# Designing a nanobody against a GntR family regulator

The target is a GntR family transcriptional regulator from Dietzia psychralcaliphila, possibly just one domain of it.

Target sequence: MSLAVDPASAEPPFRQLKGQIVEGVKRGALTPGTRLPAVRKLAEEVGVSTATAAKVYRELEESGVLEGRGRSGTFVSAADLPGSVLARAAEEFAERAAGSGFGAEEAVAAVRNAFGNLG

Starting nanobody: QVQLQESGGGLVQAGGSLRLSCAASAALSDLWLTGWYRQAPGKERAAAAAAHSDSPPYAADSVKGRFTISRDNAKNTVYLQMNSLKPEDTAVYYCAAAKTIFSPSLYWGQGTQVTVSS

The site spans the target's N-terminus (M1 to L3), a loop from G28 to P37, and neighbouring helix residues, including R27, K41, L42 and E45. Numbering is sequential along each chain, without an antibody scheme. All structures, and all verdicts on whether binding rises, falls or holds, are computed rather than measured.

Each candidate mutates the incumbent, the best nanobody so far. Its mutations are kept only if it becomes the new incumbent.

## CDR3 and the target's N-terminus

Problem: What happens with A to L at position 98, S to A at 103, P to L at 104 and S to D at 105, all in CDR3?

Solution: The candidate is predicted to bind better and becomes the incumbent. L98 reaches target A29, while A103 remains peripheral. Where proline only grazed the N-terminus, L104 nestles against target M1, L3, A29 and L30. Both L104 and D105 hydrogen-bond to target M1's backbone, and the binder's F102 gains a backbone bond to target L3. Binder H52 loses some loop contact. Leucine supplies a greasy side chain and the backbone NH that proline lacks, a plausible benefit, though no mutation is isolated.

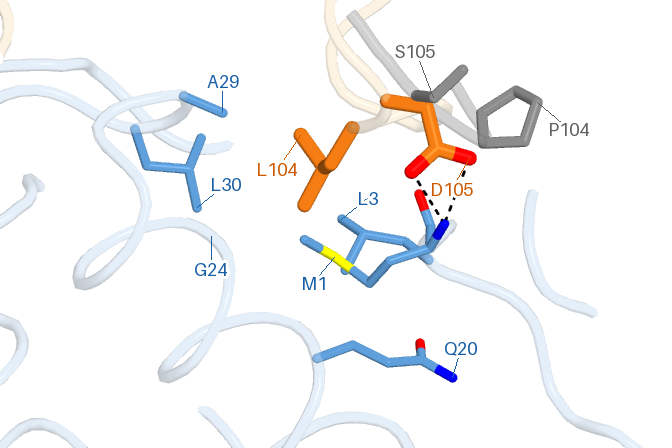
P to L at 104 and S to D at 105, with old side chains gray, new ones orange, and target residues including M1, L3, A29 and L30 blue. Throughout, dashed lines are the polar contacts of just the one model drawn; the text counts only contacts that most of the models share.

Problem: How does I to L at position 101 fare with F to H at 102, L to F at 104 and D to F at 105?

Solution: Predicted binding is far worse. The incumbent's I101 lies against target L30, L36 and P37, and its F102 against target L3, P37, K41, L42 and E45. Polar histidine may suit that largely nonpolar surface poorly. No reliable pose emerges, so the new contacts are unknown.

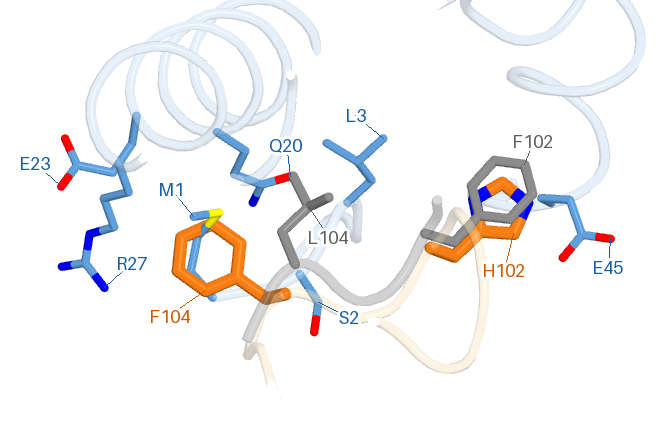
F to H at 102 and L to F at 104, near target M1, L3, R27 and E45.

## CDR1, CDR2 and the target's loop

Problem: What follows from W to I at position 32, Y to D at 58 and D to F at 105?

Solution: The nanobody is predicted to bind far worse, with no dependable placement. In the incumbent, CDR1's W32 rests on target T34, and CDR2's Y58 covers target T31 and P32. Removing both rings probably sacrifices broad contact with the loop.

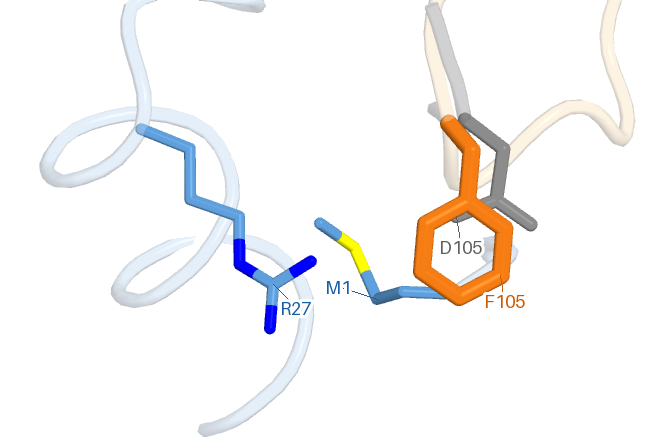
D to F at 105, beside target M1 and R27.

Problem: And D to N at position 54, Y to L at 58 and D to Q at 105?

Solution: This candidate is also predicted to bind far worse, and its pose is unresolved. The binder's D54 only brushes target R35, so losing Y58's flat face against target P32, or D105's charge near the N-terminus, may matter more.

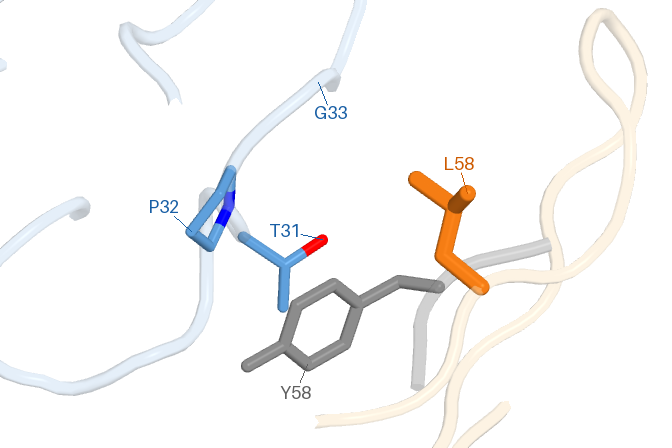
Y to L at 58, by target T31, P32 and G33.

## Around the target's A29 and P37

Problem: What about L to F at position 33, D to G at 105 and L to Q at 106?

Solution: Binding is predicted to be much worse, and the arrangement is uncertain. The incumbent's L33 skims target A29, while L106 sits against it. Glutamine offers that methyl group a polar partner, and glycine may loosen CDR3 where it holds target M1.

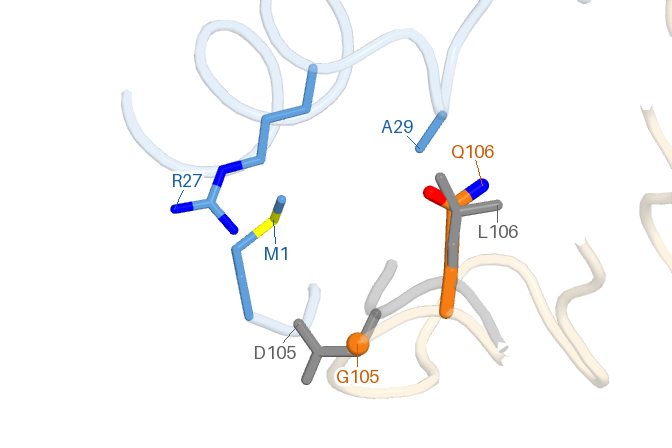
D to G at 105 and L to Q at 106, near target M1, R27 and A29.

Problem: What comes of I to E at position 101, L to I at 104 and L to E at 106?

Solution: The prediction is far worse binding, without a trustworthy pose. Glutamates replace side chains that touched target A29, L30, L36 and P37. Burying charge against such nonpolar residues is usually costly, and isoleucine also shifts the branch point at 104.

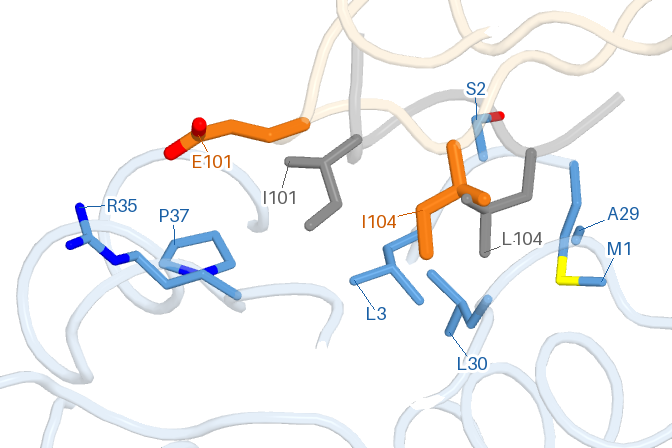
L to I at 104 and I to E at 101, with target M1, L3, L30 and P37.

Problem: How do S to I at position 55, Y to W at 58, F to L at 102 and D to Y at 105 perform?

Solution: Together they are predicted to bind far worse, and the nanobody cannot be placed reliably. Isoleucine lacks the hydroxyl with which S55 could bond to target R35's backbone, and its bulk may crowd the loop. Leucine may cover less than F102 does between target L3 and L42.

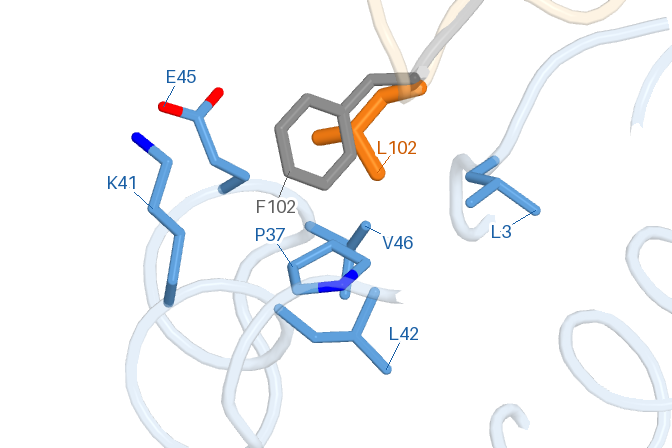
F to L at 102, among target L3, P37, L42 and E45.

## The rim of the interface

Problem: What results from L to M at position 33, A to V at 50 and S to G at 55?

Solution: This candidate is predicted to bind better and takes over as incumbent. M33 gives up leucine's faint touch on target A29, V50 grazes target T31 as alanine did, and G55 drops the hydrogen bond to target R35. That bond appears dispensable, but these contacts do not explain the gain.

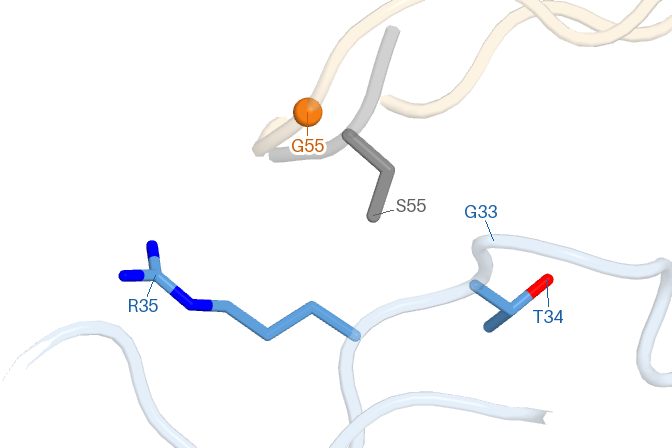
S to G at 55, next to target G33, T34 and R35.

## CDR3 and its neighbouring loops

Problem: What is the effect of L to E at position 104, D to S at 105 and L to F at 106?

Solution: Far worse binding is predicted, with no settled pose. Glutamate would put charge among target M1, L3 and L30. Serine cannot keep the salt bridge that D105 now forms with target R27, and phenylalanine adds bulk beside target A29.

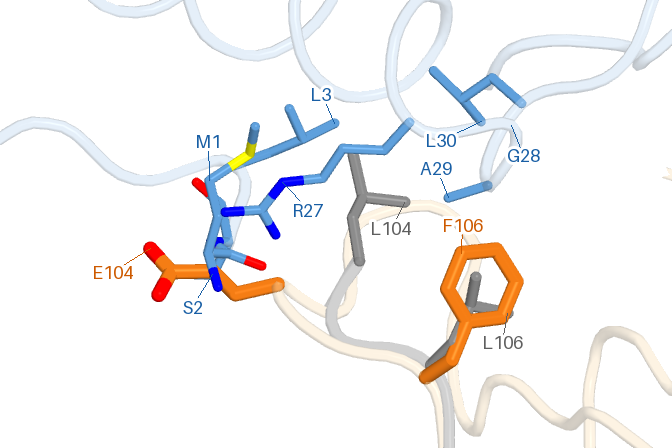
L to E at 104 and L to F at 106, near target M1, L3, A29 and L30.

Problem: How about W to L at position 32, F to H at 102 and L to V at 106?

Solution: The candidate is predicted to bind much worse, and its geometry is in doubt. All three side chains shrink, which may thin the contacts with target T34, the P37 and L42 patch, and A29 at once.

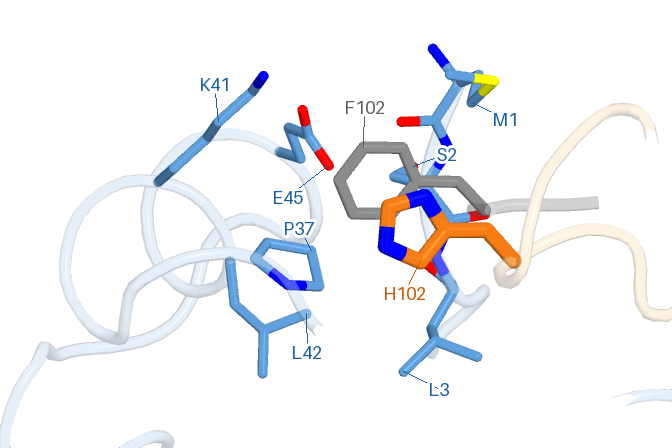
F to H at 102, facing target L3, P37, L42 and E45.

Problem: Where do W to R at position 32, D to Y at 54, F to Y at 102 and L to M at 104 lead?

Solution: They lead to far worse predicted binding and no credible pose. Removing an acid and adding arginine near target R35 could cause repulsion. The CDR3 mutations look mild, but tyrosine's hydroxyl needs room and a partner.

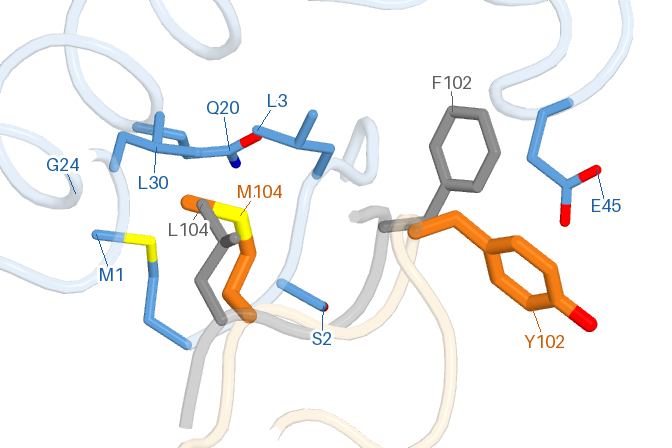
L to M at 104 and F to Y at 102, with target M1, L3, L30 and E45.

Problem: What do V to A at position 50, L to S at 104 and D to S at 105 produce?

Solution: This nanobody is predicted to bind far worse, its position undetermined. Alanine at 50 was present in earlier incumbents, so suspicion falls on the serines. They remove leucine's cover of target M1, L3 and L30, and the charge pairing with target R27.

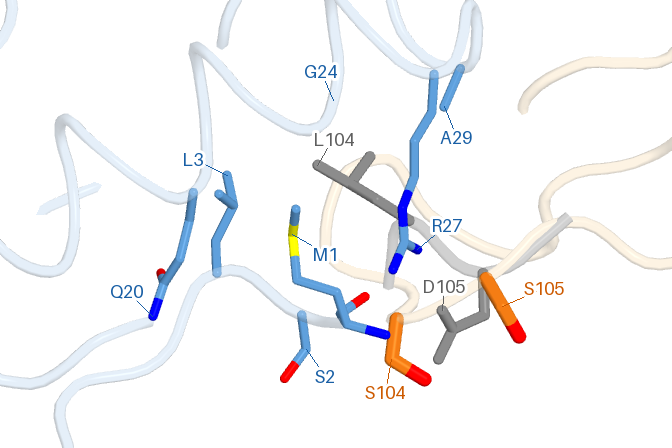
L to S at 104 and D to S at 105, near target M1, L3 and R27.

Problem: What happens with L to F at position 98, F to W at 102 and L to I at 106?

Solution: Predicted binding is again much worse, with no firm pose. The incumbent's L98 and L106 both meet target A29, and F102 fits between the N-terminus and a helix. All the replacements are hydrophobic, which suggests that size and shape matter too.

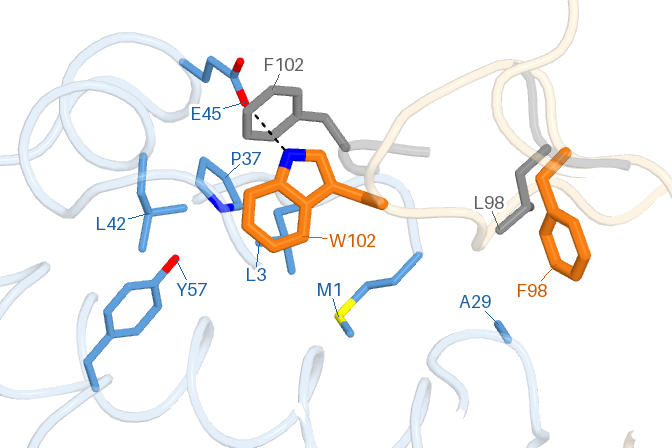
F to W at 102 and L to F at 98, with target L3, A29, P37 and L42.

Problem: How do Y to N at position 58, F to G at 102 and L to V at 104 fare?

Solution: The result is predicted to bind far worse and has no reliable placement. Glycine removes the ring that spans target L3, P37 and L42. Asparagine and valine probably leave further gaps at target P32 and M1.

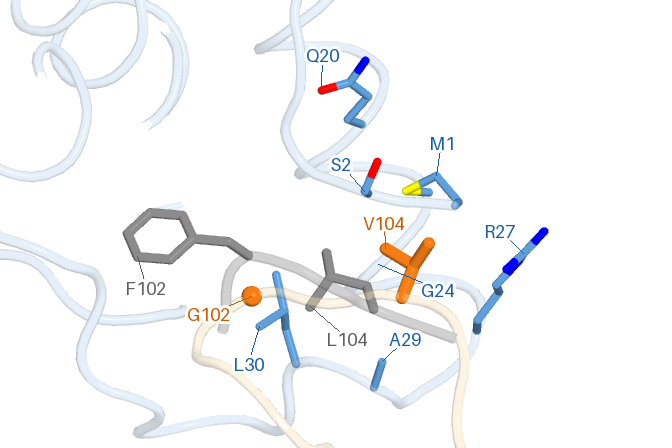
F to G at 102 and L to V at 104, near target M1, S2, A29 and L30.

## Along the target's T31 to R35

Problem: What about H to Y at position 52, D to E at 54 and L to I at 98?

Solution: Much worse binding is predicted, and the pose is unclear. The incumbent's H52 hydrogen-bonds to target T34, and the longer tyrosine may not reproduce that geometry. The other mutations keep their chemistry but alter reach or shape near target R35 and A29.

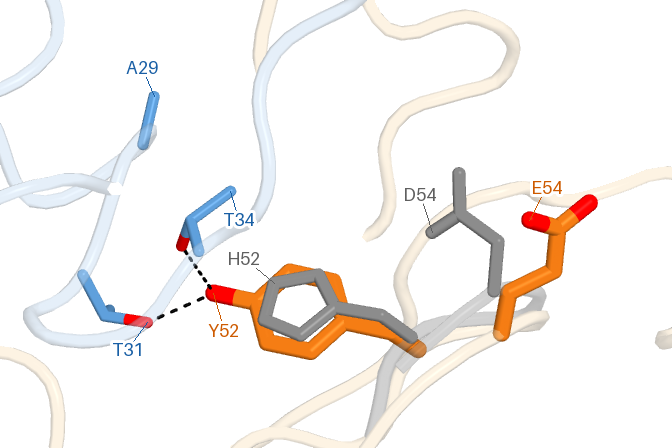
H to Y at 52 and D to E at 54, with target A29, T31 and T34.

Problem: What follows from V to A at position 50, S to R at 53 and K to R at 99?

Solution: The candidate is predicted to bind better and becomes the incumbent. A50 settles against target T31, while neither arginine makes lasting contact. Binder H52 adds a hydrogen bond to target T31 and touches target G33. Binder W32 trades its contact with target T34 for a bond to target R35's backbone, and L98 and I101 release target A29 and L30. A shifted fit along the loop may explain the gain, but no single mutation can be credited.

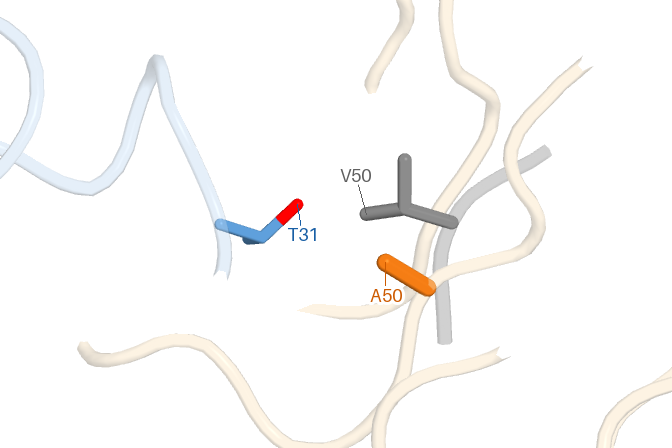
V to A at 50, beside target T31.

Problem: What comes of W to F at position 32, D to T at 54 and L to P at 106?

Solution: It is predicted to bind far worse. F32 leans on target T34 but lacks tryptophan's ring NH, and the bond to target R35 disappears. T54 only brushes that arginine, where aspartate lay against it, and P106 leaves target A29. CDR2 loses contacts with target T31 and G33, and those CDR3 regains with target M1, A29 and L30 apparently do not compensate.

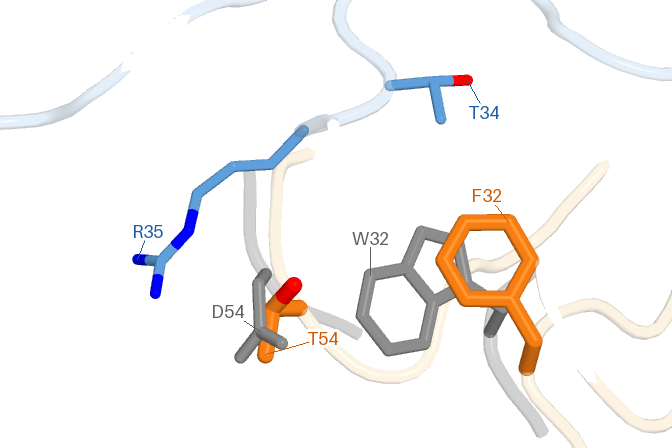
W to F at 32 and D to T at 54, near target T34 and R35.

Problem: How do H to R at position 52, F to S at 102 and L to G at 106 perform?

Solution: Predicted binding is far worse, with no convincing pose. Arginine is probably too long to preserve H52's bonds to target T31 and T34. Serine and glycine strip away nonpolar surface that met target P37, L42 and A29.

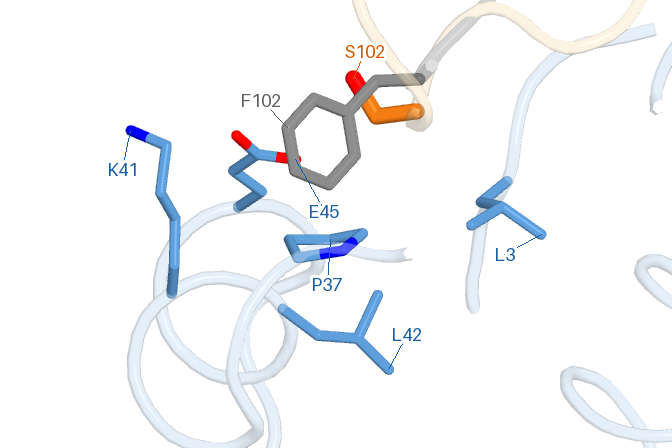
F to S at 102, among target L3, P37, K41, L42 and E45.

## What this target wants

The best design is the incumbent carrying M33, R53, G55, L98, R99, A103, L104 and D105. It is predicted to bind far better than the start, with a confidently modelled interface.

Final sequence: QVQLQESGGGLVQAGGSLRLSCAASAALSDLWMTGWYRQAPGKERAAAAAAHRDGPPYAADSVKGRFTISRDNAKNTVYLQMNSLKPEDTAVYYCAALRTIFALDLYWGQGTQVTVSS

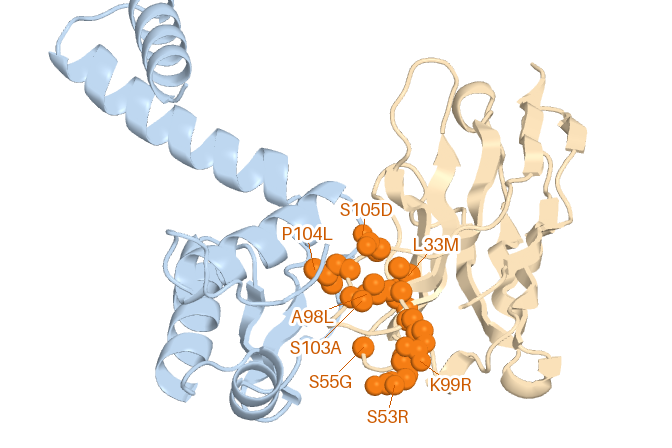
The whole final complex, with the target pale blue, the binder pale orange and side chains that differ from the start as orange spheres.

The predictions favor a hydrophobic CDR3: I101 against target L36 and P37, F102 between target L3 and L42, L104 among target M1, L3 and L30, and L106 on target A29. Backbone bonds from 102 and 104 hold the N-terminus, while acidic D105 pairs with target R27.

Along the loop, they favor aromatic side chains that can hydrogen-bond: binder W32 to target R35, H52 to target T31 and T34, and framework Y37 to target G28. Binder Y58 covers target T31 and P32, small A50 meets target T31, and D54 lies against target R35.

Because mutations always come in groups, individual preferences remain inferences. The predictions argue against putting charged or small polar residues in the hydrophobic positions, resizing F102 or L104, and replacing the rings at 32, 52 or 58. They leave more freedom at positions with little target contact, such as 33, 53, 99 and 103.